# Questions and answers on a minibinder for the DUF1722 domain-containing protein of Liquorilactobacillus capillatus

Target, DUF1722 domain-containing protein: MNKYWVMARSQSIYEKIKKIATSGQSENEKERTYRSLLAEATQMTPTIVTLRNTYQHVWGYYKKKATMAEKEFYLEELAQLSLKKDRLGPFLAHLAVKYQVQYLLRSRLITDYLTIVDSSTNYFN

Starting minibinder: MDFEERLEDLLDRFEESEEDSMEKAAIVVQYLLAMIESGNMSIGAVAYAAFMFDEVKDENPNEKFELFDELEEILLEIKEELENQ

Modelled complex:
Amino acid sequence: MNKYWVMARSQSIYEKIKKIATSGQSENEKERTYRSLLAEATQMTPTIVTLRNTYQHVWGYYKKKATMAEKEFYLEELAQLSLKKDRLGPFLAHLAVKYQVQYLLRSRLITDYLTIVDSSTNYFN
Amino acid sequence: MDFEERLEDLLDRFEESEEDSMEKAAIVVQYLLAMIESGNMSIGAVAYAAFMFDEVKDENPNEKFELFDELEEILLEIKEELENQ
């Protein structure tokens, strides 16, 4: 599942992918266009703006379940988000495991963080 | 069970609903059926279908339909079968 992974890199590419469905292309051309746009996104690096937008979308899955402490940490880290110290990405991945959000556990954005971070690591130290 | 048969059943069930999310999910199923029937199903086609389905689910995050779970299962099973070819 590549949605949030693409969104974190380029809103423009994400919007182009969304438009494929109504493009009038044949079904085979739609698949090829998708692969080409995904390859283009691979050449791009997340920015603070694209990451913040993406993390806000991911947070939506936890909004009704999260404790007050988790919400306060999310808001603080969202406000302080930097490319050098992104504590929010690993935290959101941890919440996907804690709350067993199956859709996010299959998302490339989340699984990339889980493969980097030891599952025993506590981000609330 | 044959993927085509499962997808045709899902298509019928999605099309019975007047909900916008079900109509959009039907488009995903129609794409998969078209690719299977034409012999053009591929890992790339499954990936694109999964992307379209992700958009449907995000527009309706509170909808917890067994039909959406079944479509997701079919996508994963098709992907696994293609990876074993």

Every structure and every effect on binding described here is computed by a structure prediction model; none has been measured.

## The middle of helix 3

Assuming the p.Phe51His + p.Glu55Ala variant of the starting design, the first incumbent, were built, would it beat that incumbent at binding the target?

Result: Probably not; it is predicted to fall far short, and the incumbent stays. Both residues sit on the binder's helix 3. In the incumbent, Phe51 packs against target Lys3, Tyr14, Ile17 and Tyr34, while Glu55 forms a salt bridge with target Lys3 and a hydrogen bond with target Tyr14. The variant has no confidently predicted pose, so there are no new contacts to compare. One likely factor is the loss of Glu55's negative charge beside Lys3, but the two mutations can't be separated here.

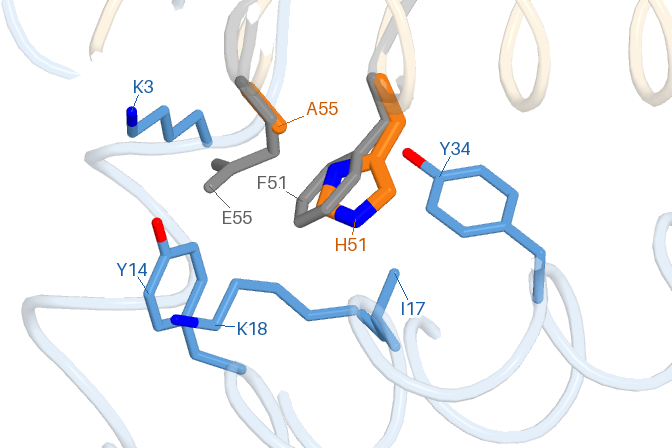
Close-up of p.Phe51His + p.Glu55Ala laid onto the earlier design's pose, with old side chains gray, new ones orange, and target Lys3, Tyr14, Ile17, Lys18 and Tyr34 blue. These views use one predicted model apiece and draw its polar contacts as dashes; the text goes by what most predictions agree on, which may be fewer bonds.

Tag the p.Asp54Ser variant with one of: better, worse, tie.

Result: Tie, by prediction, so the incumbent stays. Asp54, also on helix 3, packs on target Met1 and Tyr103. Ser54 keeps both contacts, adds packing on target Lys3, and gains a hydrogen bond between its own backbone and Tyr103. The smaller, uncharged side chain seems to be tolerated, perhaps because Asp54 has no salt bridge to lose.

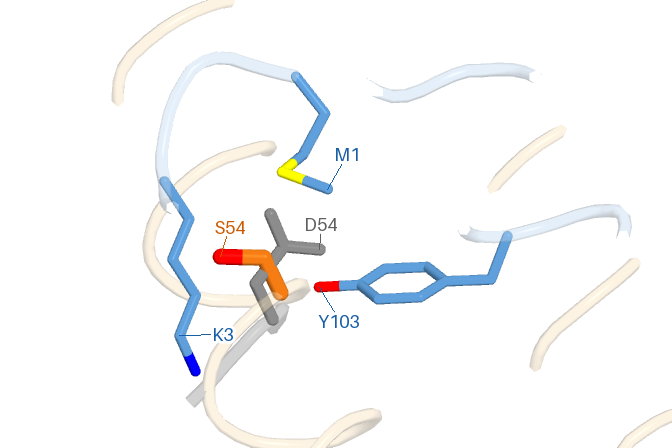
Close-up of p.Asp54Ser with target Met1, Lys3 and Tyr103.

Does p.Ala45Asp + p.Phe51Pro weaken or strengthen binding to the target?

Result: It is predicted to weaken it greatly, and the incumbent stays. Ala45 makes only light contact with target Glu31, whereas Phe51 fills its place among Lys3, Tyr14, Ile17 and Tyr34. The variant yields no reliable pose. Proline is a poor fit inside a helix and lacks phenylalanine's aromatic ring, which may account for much of the loss, though Asp45 could contribute too.

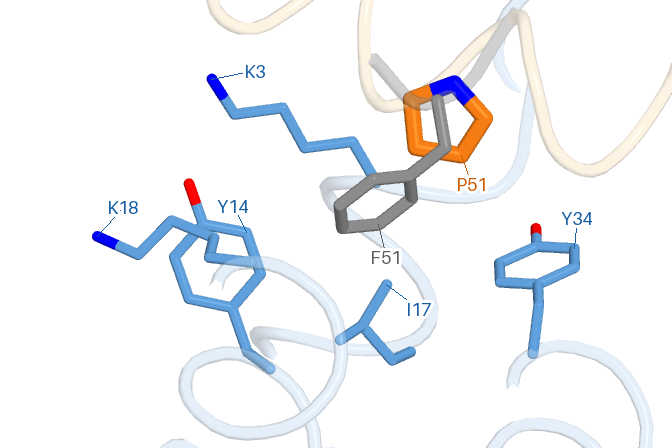
Close-up of p.Phe51Pro laid onto the earlier design's pose, with target Lys3, Tyr14, Ile17, Lys18 and Tyr34.

Does p.Gly44Arg + p.Glu55Gln weaken binding?

Result: Yes, the prediction is that it does, by a wide margin; the incumbent stays. Gly44, near the start of helix 3, lightly touches target Glu31, Tyr34 and Arg35. Glu55 is the residue paired with target Lys3. Again no dependable pose emerges. Glutamine is close to glutamate in size but has no charge, so a lost salt bridge is a plausible cause; the bulky Arg44 can't be ruled out.

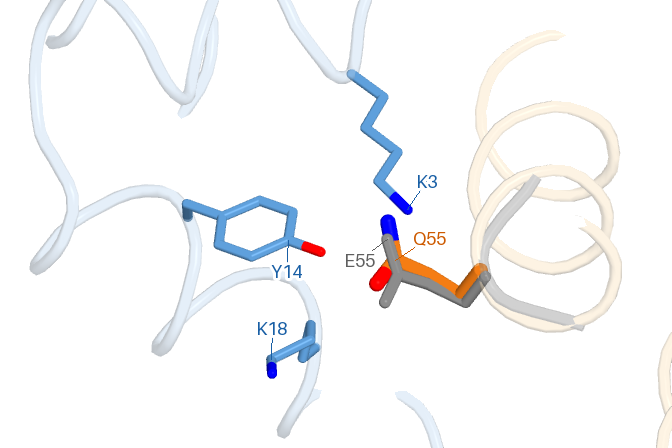
Close-up of p.Glu55Gln laid onto the earlier design's pose, with target Lys3, Tyr14 and Lys18.

## Helix 3 and its neighbor, helix 4

Does p.Ala47Gly + p.Glu72Asp help or hurt?

Result: It is predicted to help, and this variant becomes the new incumbent. Residue 47 on helix 3 only grazes target Tyr34, before and after. On helix 4, Asp72 keeps what Glu72 had: packing on target Arg106 and a salt bridge with it. The acid's charge is preserved, but such similar contacts don't explain the gain, nor do they show which mutation brings it.

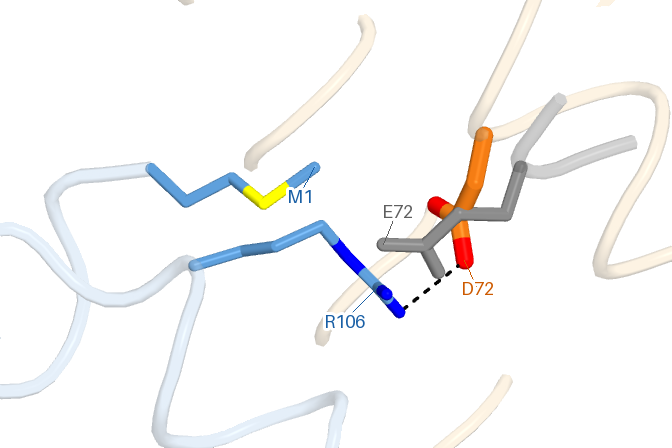
Close-up of p.Glu72Asp with target Met1 and Arg106.

Assuming the p.Gly44Ser + p.Asp54Ser variant were built, would it beat the incumbent at binding the target?

Result: Most likely, yes, according to the prediction, and it becomes the new incumbent. Ser44 now packs on target Glu31 and Arg35, where glycine made only slight contact. Ser54 keeps the packing of Asp54 on target Met1 and Tyr103. Since p.Asp54Ser alone came out level in an earlier background, Ser44 may supply much of the gain by offering a side chain where there was none. That remains an inference, as p.Gly44Ser isn't tried alone.

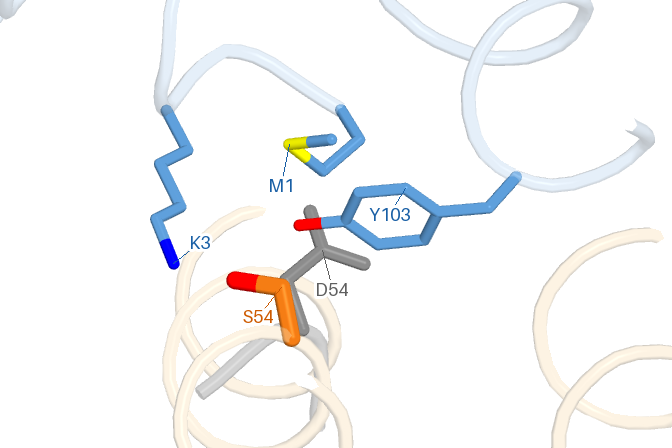
Close-up of p.Asp54Ser with target Met1, Lys3 and Tyr103.

Tag the p.Lys57Tyr + p.Leu76Tyr variant with one of: better, worse, tie.

Result: Better, and by a large predicted margin; it becomes the new incumbent. On helix 3, Lys57 packs on target Tyr103, while Tyr57 reaches both Tyr61 and Tyr103 of the target. On helix 4, Leu76 has no steady contact with the target, but Tyr76 packs on Arg106. Phe51, Ser54 and Asp58 also gain packing, on target Val6, Lys3 and Tyr61 respectively, while Met35 and Asn40 lose contacts with target Asn28. An aromatic ring plausibly suits the tyrosines around position 57, though the two mutations share the credit.

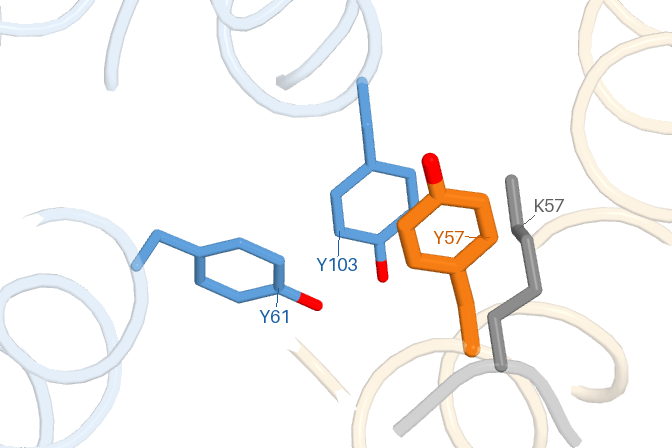
Close-up of p.Lys57Tyr with target Tyr61 and Tyr103.

## Charges and hydroxyls along the helices

Does p.Glu55Phe weaken or strengthen binding to the target?

Result: It is predicted to weaken it severely, so the incumbent stays. Phe55 still packs on target Tyr14 and Lys18, but the salt bridge with Lys3 and the hydrogen bond with Tyr14 are gone. Nearby, Tyr57 and Asp58 stop packing on target Tyr61, and Asp58 loses a hydrogen bond to Tyr103. This mutation stands alone, so the loss belongs to position 55: a greasy ring can't replace a negative charge facing Lys3.

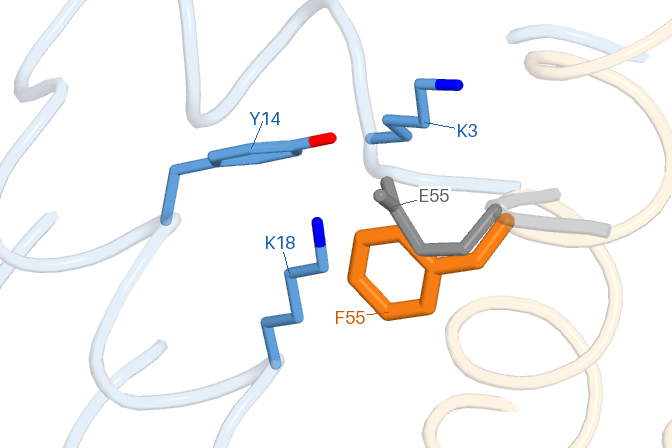
Close-up of p.Glu55Phe with target Lys3, Tyr14 and Lys18.

Does p.Tyr48Phe + p.Asp72Leu weaken binding?

Result: Yes, and the predicted loss is large; the incumbent stays. Phe48 keeps its packing on target Ile20, Lys30 and Tyr34, but without the hydroxyl it loses the side chain's hydrogen bond to the backbone of target Ala21. Leu72 touches more residues than Asp72 did (Met1, Gln102, Tyr103 and Arg106), yet gives up the salt bridge with Arg106. Lost polar and charged partners may outweigh the added packing, but the share of each mutation is unknown.

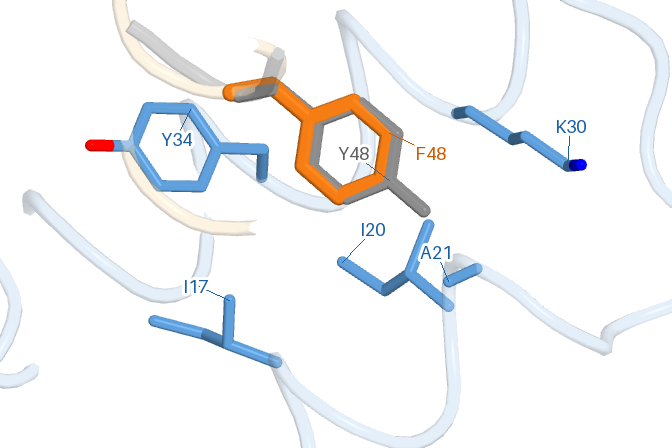
Close-up of p.Tyr48Phe with target Ile17, Ile20, Ala21, Lys30 and Tyr34.

Does p.Tyr31Phe + p.Glu55Leu help or hurt?

Result: It hurts badly in the prediction, and the incumbent stays. Tyr31, on helix 2, packs on target Glu27 and its side chain hydrogen-bonds to that residue's backbone; Phe31 keeps only the packing. Leu55 still packs on target Tyr14 and Lys18 but loses the salt bridge with Lys3 and the hydrogen bond with Tyr14. The missing charge at 55 is a likely contributor, given the result for p.Glu55Phe, while the cost of p.Tyr31Phe can't be read separately.

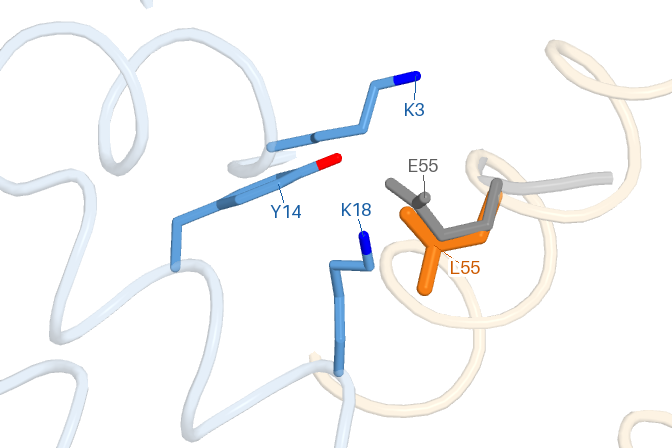
Close-up of p.Glu55Leu with target Lys3, Tyr14 and Lys18.

## The loop and the tyrosine-facing side of helix 3

Assuming the p.Asn40Gln + p.Tyr57His variant were built, would it beat the incumbent at binding the target?

Result: Probably not; it is predicted to be worse, and the incumbent stays. In the loop before helix 3, Gln40 exchanges packing on target Asn28 for a hydrogen bond to it. His57 still packs on target Tyr103 but no longer on Tyr61, to which its backbone now hydrogen-bonds. Asp72 also loses its salt bridge with Arg106. The smaller, more polar ring at 57 may suit the two tyrosines less well, though Gln40 could also matter.

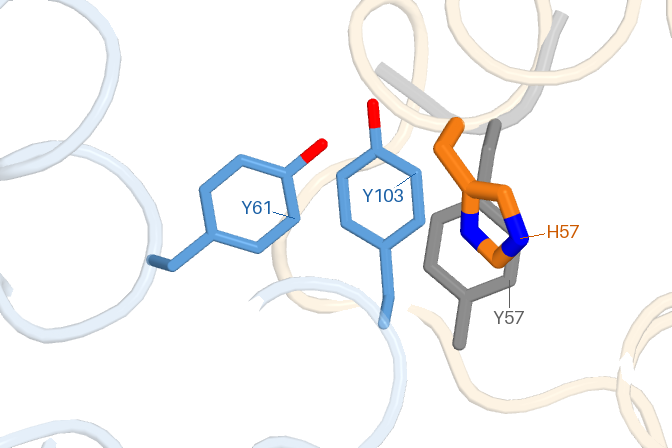
Close-up of p.Tyr57His with target Tyr61 and Tyr103.

Tag the p.Glu55Gln + p.Asp58Leu variant with one of: better, worse, tie.

Result: Worse, by a wide predicted margin; the incumbent stays. Both residues form salt bridges with target Lys3, and Asp58 also hydrogen-bonds with target Tyr4, Tyr61 and Tyr103. The variant has no confident predicted pose. It removes two negative charges near Lys3 at once, which is a reasonable explanation, but it doesn't show how much Asp58 contributes by itself.

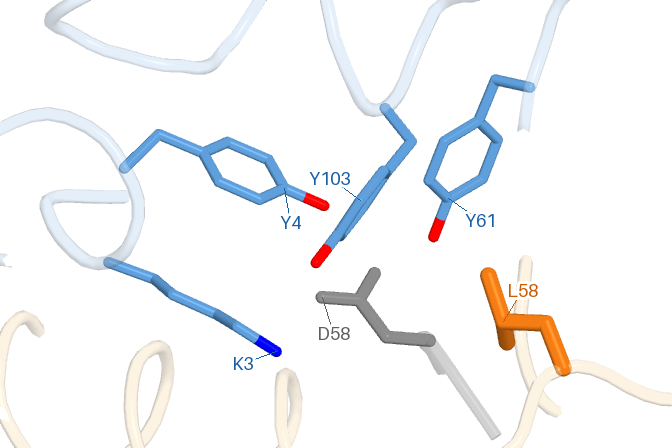
Close-up of p.Asp58Leu laid onto the earlier design's pose, with target Lys3, Tyr4, Tyr61 and Tyr103.

Does p.Phe51Tyr weaken or strengthen binding to the target?

Result: It weakens it markedly, according to the prediction, and the incumbent stays. Tyr51 packs on the same target residues as Phe51 (Asn2, Lys3, Val6, Tyr14, Ile17 and Tyr34), and its side chain even gains a hydrogen bond to the backbone of Tyr14. Glu55 adds a salt bridge with target Lys18, while Asp58 stops packing on Lys3. These contacts don't explain so large a loss. Perhaps the added hydroxyl is unwelcome in a spot that favors a nonpolar ring.

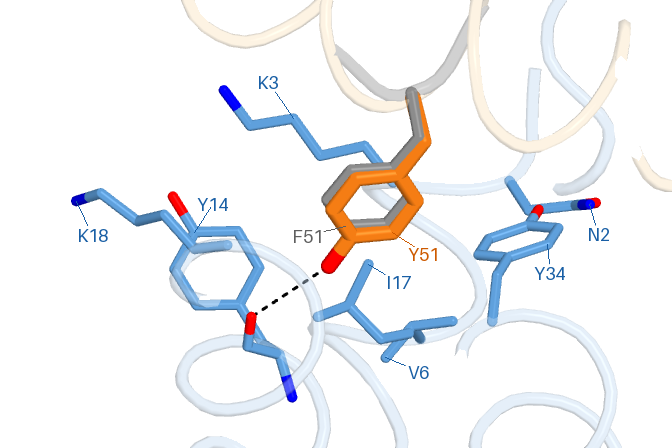
Close-up of p.Phe51Tyr with target Asn2, Lys3, Val6, Tyr14, Ile17, Lys18 and Tyr34.

## The far end of helix 3, helix 2 and helix 4

Does p.Pro61Lys weaken binding?

Result: No, it is predicted to strengthen it, and this variant becomes the new incumbent. Pro61, near the end of helix 3, packs on target Tyr61. Lys61 keeps that contact and adds target Gly60, probably because its side chain is longer. Some packing disappears nearby: Asp58 on target Lys3 and Tyr61, and Asn62 on target Lys64. The contacts therefore explain the gain only in part, but it belongs to this single mutation.

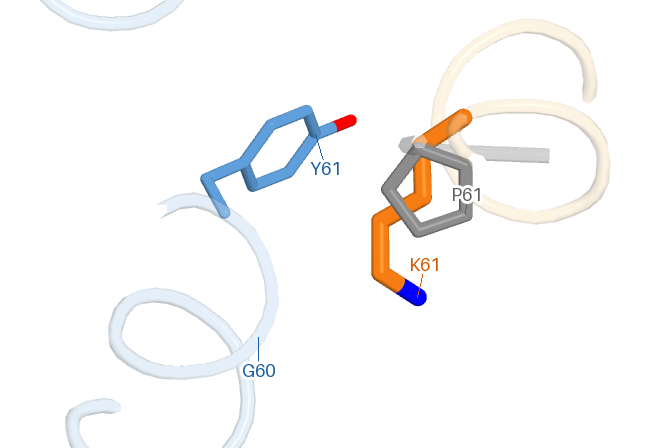
Close-up of p.Pro61Lys with target Gly60 and Tyr61.

Does p.Tyr31His + p.Ser42Pro help or hurt?

Result: It hurts, with a large predicted loss, and the incumbent stays. His31 still packs on target Glu27 and hydrogen-bonds with it, though no longer with its backbone. Pro42, in the loop, packs on target Glu31, which Ser42 only brushes. Ser44 gains a hydrogen bond with Glu31, while Ala34 and Asn40 lose packing on Glu27 and Asn28. With gains and losses this mixed, the contacts don't account for the result or say which mutation is responsible.

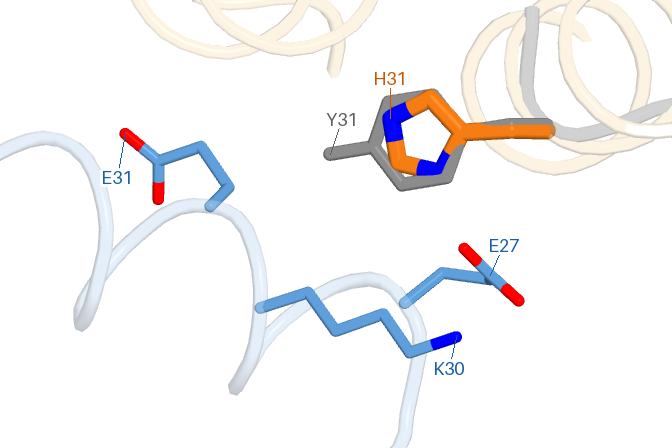
Close-up of p.Tyr31His with target Glu27, Lys30 and Glu31.

Assuming the p.Tyr76Asp variant were built, would it beat the incumbent at binding the target?

Result: Probably not; the prediction puts it far behind, and the incumbent stays. Asp76 still packs on target Arg106 and even forms a salt bridge with it, while the hydrogen bond between Ser54's backbone and target Tyr103 is lost. Arg106 already has an acidic partner in Asp72, so a second may add little to offset the loss of tyrosine's broad ring.

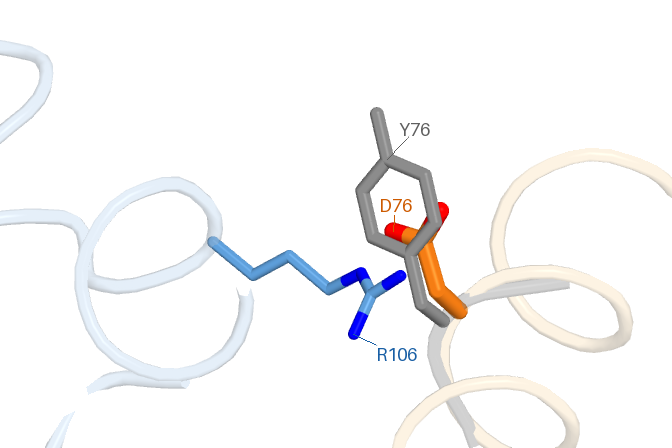
Close-up of p.Tyr76Asp with target Arg106.

## The overall best design

Which design finishes as the overall best?

Result: The p.Pro61Lys variant, which carries p.Gly44Ser + p.Ala47Gly + p.Asp54Ser + p.Lys57Tyr + p.Pro61Lys + p.Glu72Asp + p.Leu76Tyr relative to the start. It is predicted to bind far better than the starting design, through a confidently modelled interface.

Final minibinder: MDFEERLEDLLDRFEESEEDSMEKAAIVVQYLLAMIESGNMSISAVGYAAFMFSEVYDENKNEKFELFDELDEILYEIKEELENQ

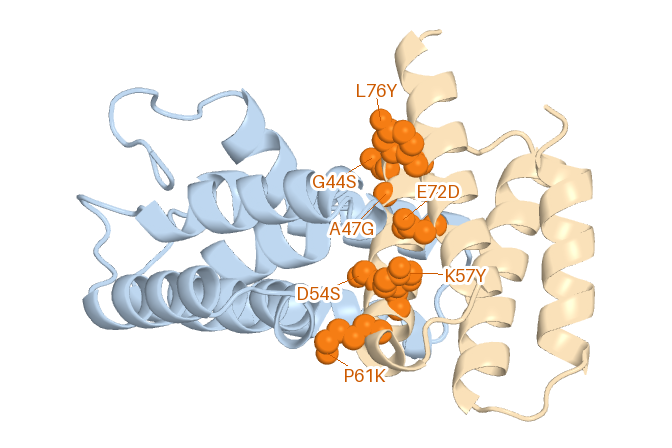
The whole final complex, with the target pale blue, the binder pale orange, and the side chains that differ from the start shown as orange spheres.

## What this target wants from a binder

Which positions carry the interface, and what does each need?

The predictions favor a helix 3 that combines a nonpolar ring with well-placed acids. Position 51 calls for phenylalanine: tyrosine alone is predicted to be far worse, and histidine and proline fail in combinations. Position 55 calls for glutamate, facing target Lys3 and Tyr14. Phenylalanine alone is far worse there, and alanine, glutamine and leucine all appear in variants that lose heavily. Asp58 probably helps through the same lysine and the nearby tyrosines, but it is tested only alongside a change at 55.

Around target Tyr61 and Tyr103, tyrosine at 57 looks favorable and histidine less so, though both are tried with partners. Lysine at 61 is favored over proline on its own evidence. Serine at 54 is acceptable, and serine at 44 is probably useful beside target Glu31 and Arg35.

Facing target Arg106, the predictions favor an acid at 72 with tyrosine at 76. Aspartate at 76 is clearly disfavored, despite its opposite charge. The hydroxyls of Tyr31 and Tyr48 are best kept as a precaution, since variants lacking either one do badly, though never as single mutations.

What should be avoided?

Avoid removing the negative charge that faces Lys3, adding polarity at position 51, or judging a mutation by its number of contacts. Several variants keep or gain contacts and are still predicted to bind far worse.